User: A tyrosine sits in a helical patch on my target, HslV, the ATP-dependent protease subunit from Borrelia turicatae. How does this 70-residue minibinder meet that patch?

Target: MSFKGTTVIAIRRGGKTVVAADGQVTFGYTVLKSNAIKIRKLFNGKILAGFAGSTSDAITLFEKFEEKVKAREDGIIDIKRAAVELAKDWRSDKILHKLEAMMLVADSENILLISGTGDVVEPEEDVISIGSGGNYAYSAALAYMENKKLSAADIAFKSLKVAARVCIYTNSNIVLEEIS

Starting binder: MESEKAKEFKKLAAKFLKKNKLKELKDIMDKDVLVKIIVNILKFMMGSEMKEAGVTDEELKEFVKEYLEQ

Co-folded model of the target and the binder:
Amino acid sequence: MSFKGTTVIAIRRGGKTVVAADGQVTFGYTVLKSNAIKIRKLFNGKILAGFAGSTSDAITLFEKFEEKVKAREDGIIDIKRAAVELAKDWRSDKILHKLEAMMLVADSENILLISGTGDVVEPEEDVISIGSGGNYAYSAALAYMENKKLSAADIAFKSLKVAARVCIYTNSNIVLEEIS
Amino acid sequence: MESEKAKEFKKLAAKFLKKNKLKELKDIMDKDVLVKIIVNILKFMMGSEMKEAGVTDEELKEFVKEYLEQ
């Protein structure tokens, strides 16, 4: 049995960057939380980070990521560099490499996926999703993005509603954060 | 004419759609949007099986439309 901290999606459209998530945390077949916060605002809201996995793993990885951003002495925030550095540490660290998790990070221009295998992924479609409902949310987002009238926030919300309807590990208690 | 691999793929896809109750999304969205979503799900989740079976995007879309009519 494992923790499932379920569905997180990041979308960029129209100069807006959005990260949204449901509130459910599940262990095996037991719902442990319905209102868990899976998105963290960093650097006065200039960076959003989202996580799928256990809450303790999330806290550890958010702290490590923030350290990588802070290590830059010129004050410039470079989430691509920080993501690559974290991915290297995550893959090679005796404790971190055992974490079964995926993390999203986003700023005003980028969304990135970071995994424990050492991968950093930049999406082609300006959409990334993670967690148990991630494939459903991603597939819905691609369809909704064909509607040019929908904002990034509209698409993220609607996509999580699709995941919540069909994924038993995803609820409808949606939290959404935006960088503008 | 449809190959045996294409028939097998559609059987597996129908089983997947039923298990995950994807028809239930009809209650909350337009059918045209739902067809697109399900096509995307099947391409994402079963894309290699689809390619091996020689099922085209258009054949997949038609399959999804038919499935939703049932």

Advisor: Mainly through its second and third helices, which lie against the target's Y136, S139, A140, Y144 and V162, with charged E146 and R165 nearby. Every residue I number above 130 is the target's, and the rest are the binder's. All structures and binding effects here are computed and would need experiments to confirm them. Each design is compared with the best so far, the incumbent.

User: With L25N, is the binder predicted to become less sticky toward the target?

Advisor: Yes, far less sticky in the prediction, so the starting binder remains the incumbent. L25, in helix 2, rests against V162, R165 and V166. With asparagine, no reliable binding arrangement emerges, probably because a polar amide suits those greasy valines poorly.

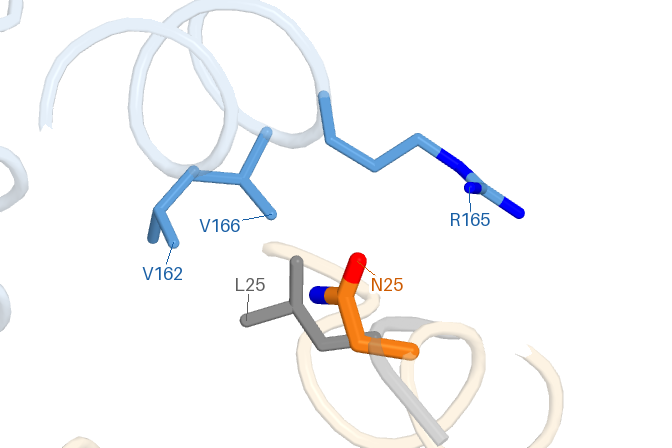
L25N overlaid on the earlier pose near V162, R165 and V166, with the old side chain gray, the new one orange and target residues blue. These views use one predicted model apiece and draw its polar contacts as dashes; the discussion ignores those that don't recur across predictions.

User: Could N40D weaken the predicted interaction?

Advisor: Yes, it likely weakens it severely, and is dropped. N40, in helix 3, lies against S139 and hydrogen bonds to its backbone. The aspartate design cannot be placed with confidence. Aspartate has nearly the same shape but is charged and lacks the amide's hydrogen bond donor, which may explain the loss.

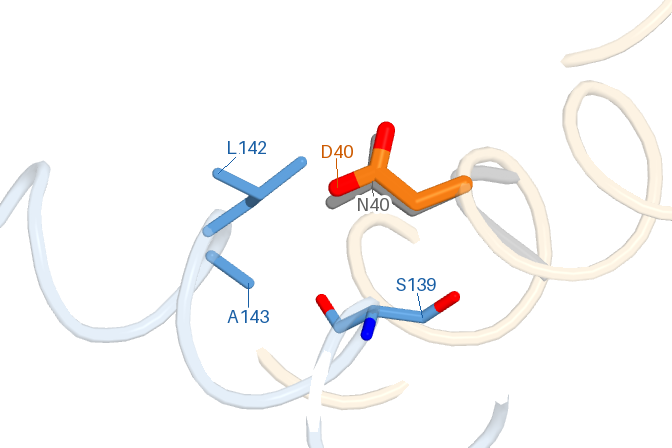
N40D overlaid on the earlier pose beside S139, L142 and A143.

User: Do L22M and I37F together leave the computed affinity intact?

Advisor: No, computed affinity actually increases greatly, making this the incumbent. In helix 2, M22 only grazes Y136 and V166, where leucine sits snugly. In helix 3, I37 contacts A140, Y144 and V162, while F37 exchanges Y144 for Y136 and S139. Binder residues I28 and M29 also settle against V162, and M29 reaches Y144. The ring may fill the site better, but this design cannot separate the two mutations.

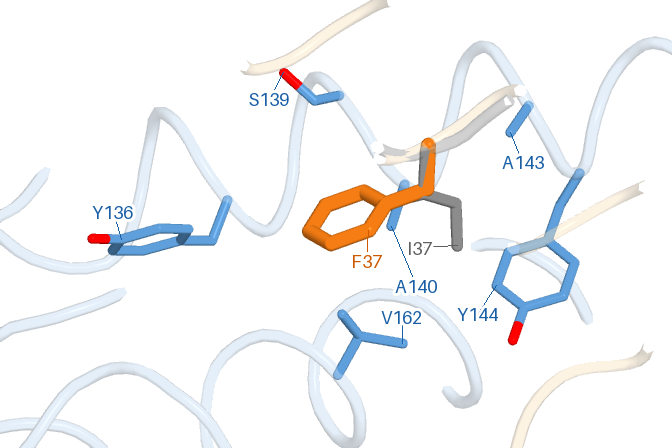
I37F among Y136, S139, A140, Y144 and V162.

User: Label I41V as a predicted gain, loss or neutral for binding.

Advisor: A predicted gain, and it is carried forward. I41, in helix 3, touches Y136 and S139, whereas valine keeps only Y136. M22 closes onto V166, and the binder's N20 loses its hydrogen bond to Y136. A smaller nonpolar group may ease the fit, though the contacts alone do not explain the improvement.

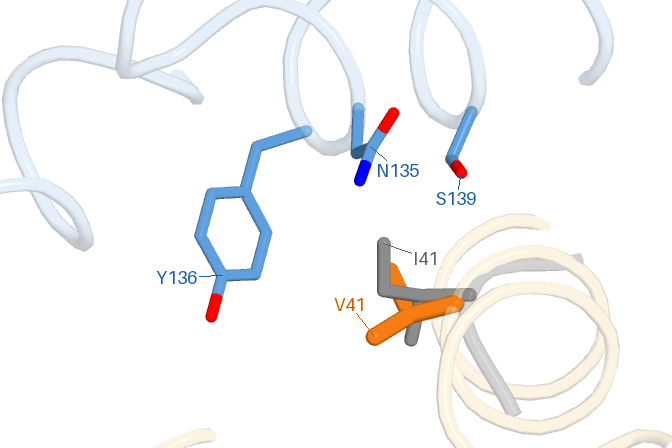
I41V beside N135, Y136 and S139.

User: Which better describes F37Y in the model: a stronger binder than the incumbent, or a weaker one?

Advisor: A much weaker one in the model, so F37 stays. Tyrosine meets the same Y136, S139, A140 and V162, and L25 adds contact with V162. The new hydroxyl finds no hydrogen bond partner on the target, so burying it is plausibly costly.

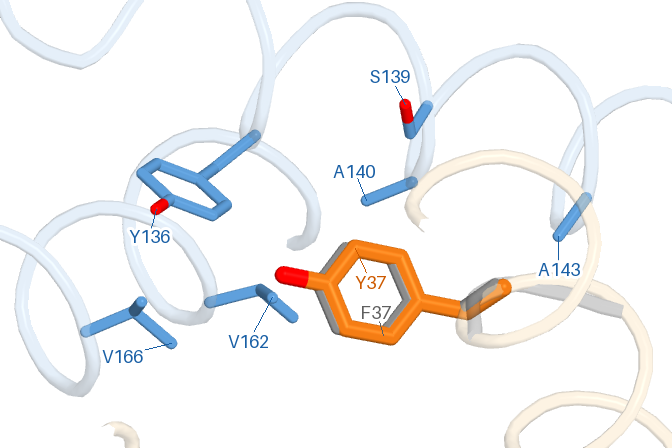
F37Y surrounded by Y136, S139, A140 and V162.

User: Tag the prediction for L25F as better, worse or tie.

Advisor: Predicted worse, by a wide margin, and L25 is kept. The ring adds V162 to leucine's contacts with R165 and V166, but M22 loses its hold on V166. Taken with L25N, this suggests that the spot needs a nonpolar side chain of about leucine's size.

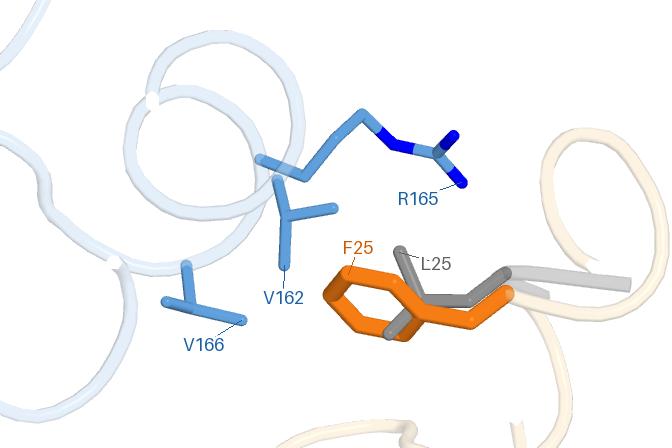
L25F against V162, R165 and V166.

User: With E24N and V33T, does the modelled binder become less sticky?

Advisor: No, it is modelled as about equally sticky, and the incumbent stands. Position 24, in helix 2, hydrogen bonds to R165 through its backbone, which asparagine does too. In helix 3, threonine resembles valine in shape and keeps its contacts with A143 and Y144. The binder's F44 shifts from Y138 to N135, and L25 picks up V162.

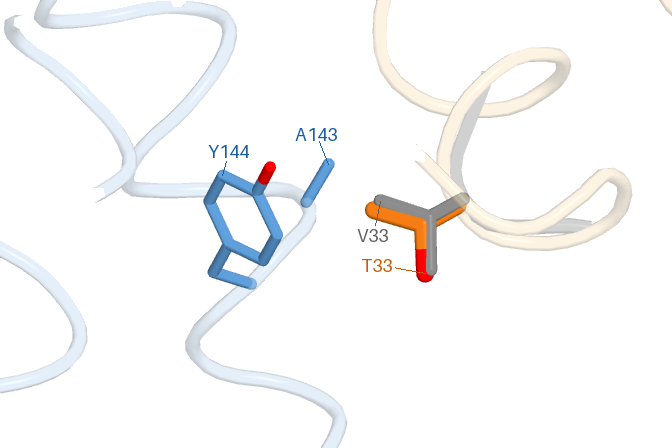
V33T next to A143 and Y144.

User: Could M45E weaken the computed interaction?

Advisor: Unlikely; it is expected to stay similar, so M45 remains. This helix 3 methionine leans on Y136, while glutamate hydrogen bonds to N135 instead. F44 moves from Y138 to N135, and M22 loses V166. The new polar contact may roughly offset the lost packing.

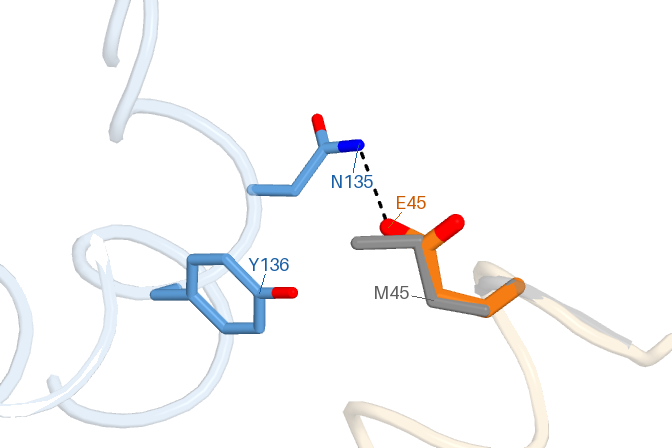
M45E near N135 and Y136.

User: Does V41Q leave the predicted affinity intact?

Advisor: No, predicted affinity drops sharply, and valine is retained. Glutamine keeps the Y136 contact, reaches S139, and hydrogen bonds to both S139 and the N135 backbone, while M22 loses V166. Those bonds apparently fail to repay the cost of fitting a longer, polar side chain into this space.

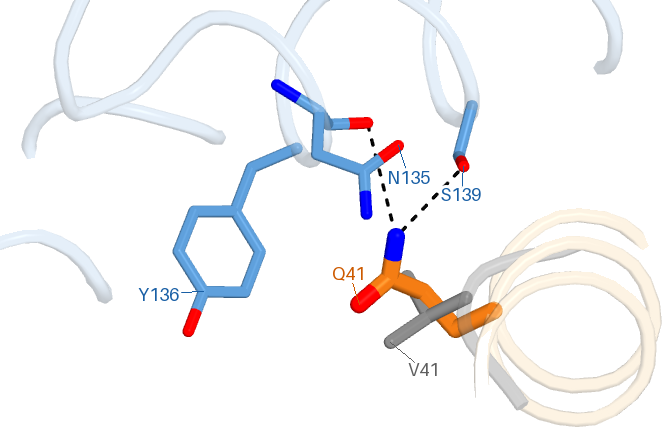
V41Q among N135, Y136 and S139.

User: Label I28K as a computed gain, loss or neutral.

Advisor: A large computed loss, so the incumbent holds. I28, in helix 2, covers V162, and the lysine design yields no dependable docked structure. It probably suffers both from losing that nonpolar contact and from bringing positive charge near the target's K161 and R165.

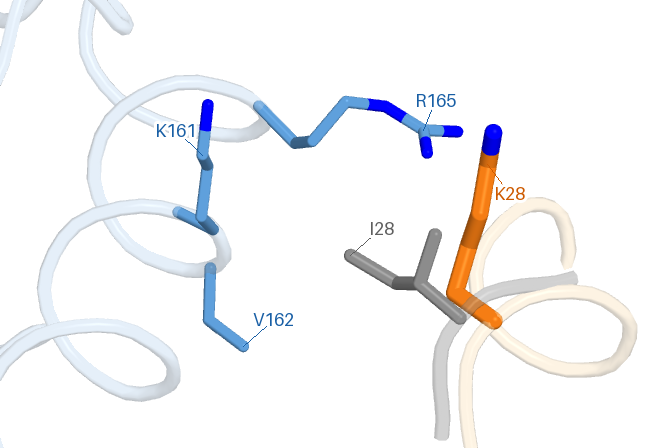
I28K overlaid on the earlier pose near K161, V162 and R165.

User: Is F44L predicted to be a stronger binder than the incumbent, or a weaker one?

Advisor: A stronger binder by prediction, and it becomes the incumbent. F44, in helix 3, rests on Y138, whereas leucine rests on N135. N20 gains contact with V166 and M22 with Y136, while V33 loses A143. The smaller side chain may let the binder seat itself better.

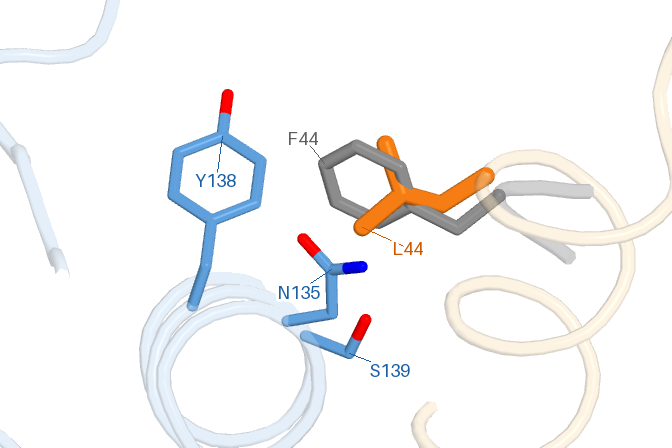
F44L beside N135, Y138 and S139.

User: Tag V35I as a modelled better, worse or tie.

Advisor: A modelled tie, so V35 stays. Although it belongs to helix 3, this position makes no lasting contact with the target as either valine or isoleucine, which probably explains why the extra carbon matters so little.

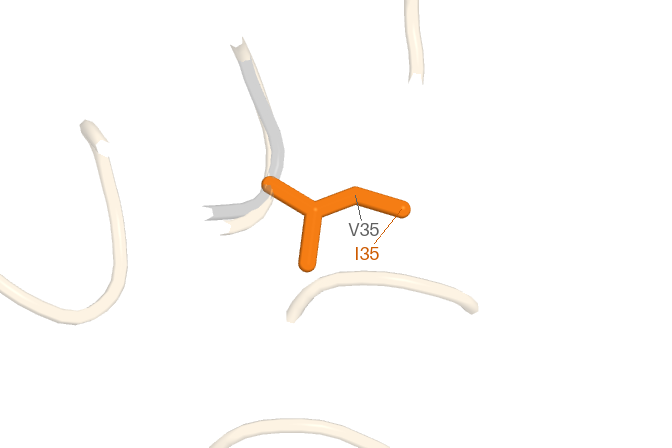
V35I, with no target residue close enough to draw.

User: With K36S, is the binder expected to become less sticky?

Advisor: No, it is expected to be about equally sticky, and K36 is kept. This helix 3 lysine lies against A143 and E146 and forms a salt bridge with the latter. Serine still touches A143 and hydrogen bonds to E146, so a neutral polar partner seems sufficient.

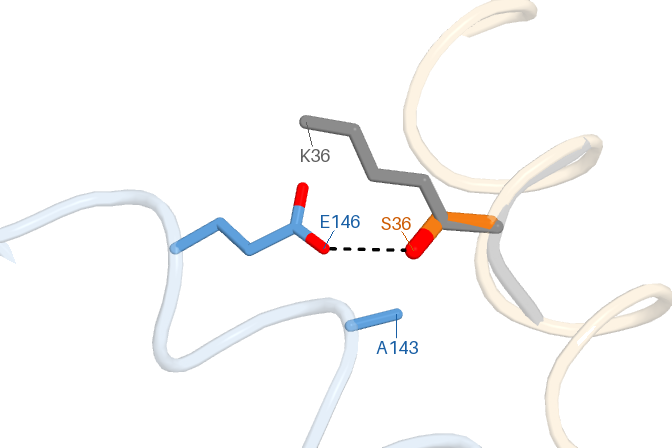
K36S next to A143 and E146.

User: Could M29L with V41S weaken the predicted interaction?

Advisor: Yes, the pair likely weakens it greatly, and neither is adopted. M29, in the loop between helices 2 and 3, spans Y144 and V162, but leucine reaches only V162. S41 gives up valine's packing against Y136 for hydrogen bonds to S139. Either mutation could be responsible, although V41Q also argues against polarity at 41.

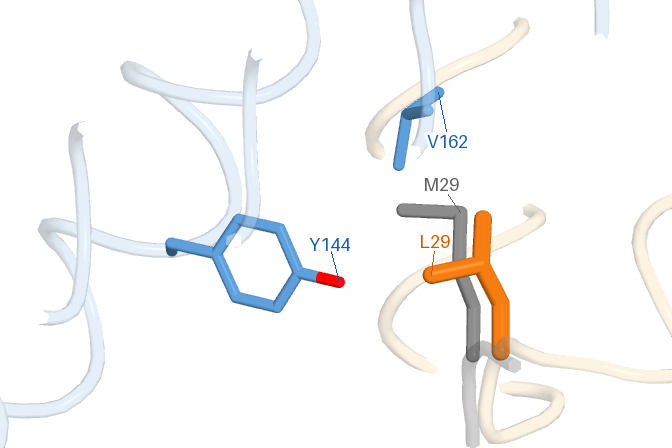
M29L near Y144 and V162.

User: Does F37H leave the modelled affinity intact?

Advisor: No, modelled affinity falls steeply, so the incumbent is unchanged. Histidine keeps phenylalanine's contacts with Y136, S139, A140 and V162 and adds a hydrogen bond to the A140 backbone, while N20 loses V166. As with tyrosine, a ring bearing polar atoms seems ill suited to this largely nonpolar pocket.

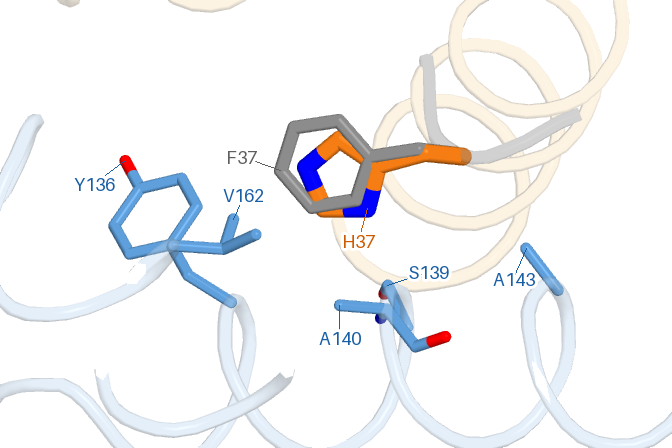
F37H among Y136, S139, A140 and V162.

User: Label F37L as an expected gain, loss or neutral.

Advisor: An expected loss, clear but milder than with tyrosine or histidine, and F37 stays. Leucine holds S139 and A140 but misses Y136 and V162. M22 also loses Y136, and M29 leaves Y144 and V162. Leucine appears to have suitable chemistry but too little bulk.

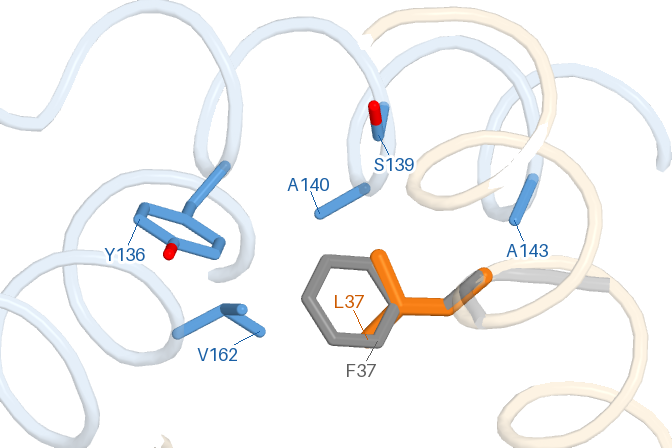
F37L near Y136, S139, A140 and V162.

User: Does M1S give a stronger or a weaker predicted binder than the incumbent?

Advisor: Neither; it is predicted to bind about equivalently, and is not carried forward. Neither residue engages the target consistently from the binder's N-terminal loop. M22 loses its Y136 contact, with no evident cost.

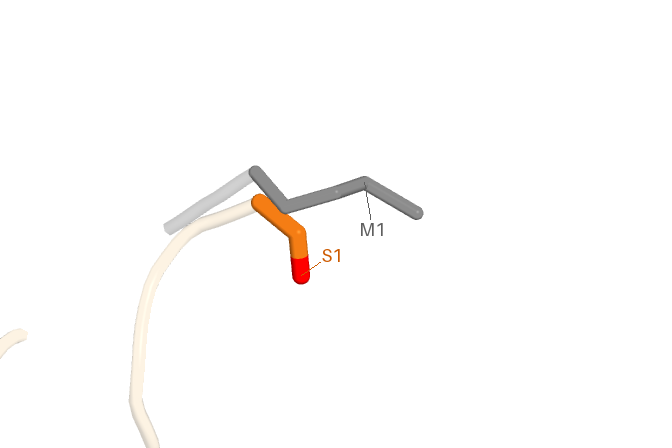
M1S, with no target residue within drawing range.

User: Tag the prediction for D27L with M29I as better, worse or tie.

Advisor: Predicted far worse, so both are discarded. D27, in helix 2, forms a salt bridge with R165, which leucine merely brushes. I29 keeps V162 but loses Y144. E24's backbone bond to R165 also disappears, as do N20's contact with V166 and M22's with Y136. The lost charge pairing and the shorter reach at 29 are both plausible causes, and the pair does not distinguish them.

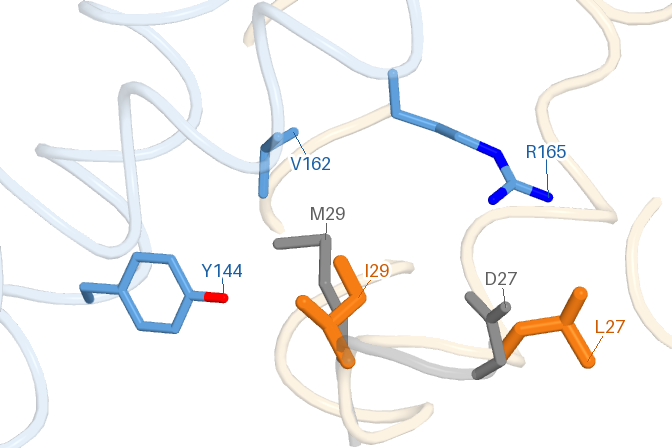
M29I and D27L beside Y144, V162 and R165.

User: Which design comes out best overall?

Advisor: The one carrying L22M, I37F, I41V and F44L. It is predicted to bind far better than the starting binder, with a confidently modelled interface.

Final binder: MESEKAKEFKKLAAKFLKKNKMKELKDIMDKDVLVKFIVNVLKLMMGSEMKEAGVTDEELKEFVKEYLEQ

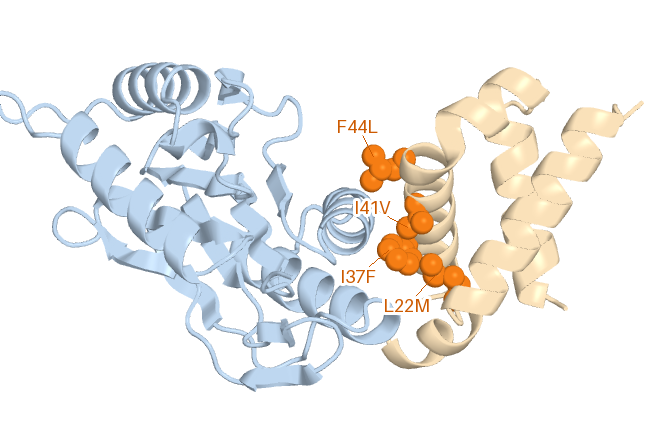
The whole final complex, with the target pale blue, the binder pale orange and side chains that differ from the start as orange spheres.

User: What does this target want from a binder?

Advisor: The predictions favor a closely fitted nonpolar core. Phenylalanine suits position 37, among Y136, S139, A140 and V162. Leucine suits 25, against R165 and V166, and isoleucine suits 28, over V162. Compact valine is favored at 41, against Y136, and leucine over phenylalanine at 44, by N135. Among polar contacts, the predictions favor N40's amide against the S139 backbone.

M22 on Y136 and V166, M29 across Y144 and V162, and D27's salt bridge to R165 all belong to the best design, but each is only changed alongside another mutation, so their individual value is uncertain. Positions 1, 24, 33, 35, 36 and 45 tolerate the substitutions tried.

The predictions disfavor polar side chains at 25, 37 and 41, lysine at 28, aspartate at 40, extra bulk at 25 and reduced bulk at 37. In this core, an added hydrogen bond is not predicted to make up for a side chain of unsuitable size or polarity.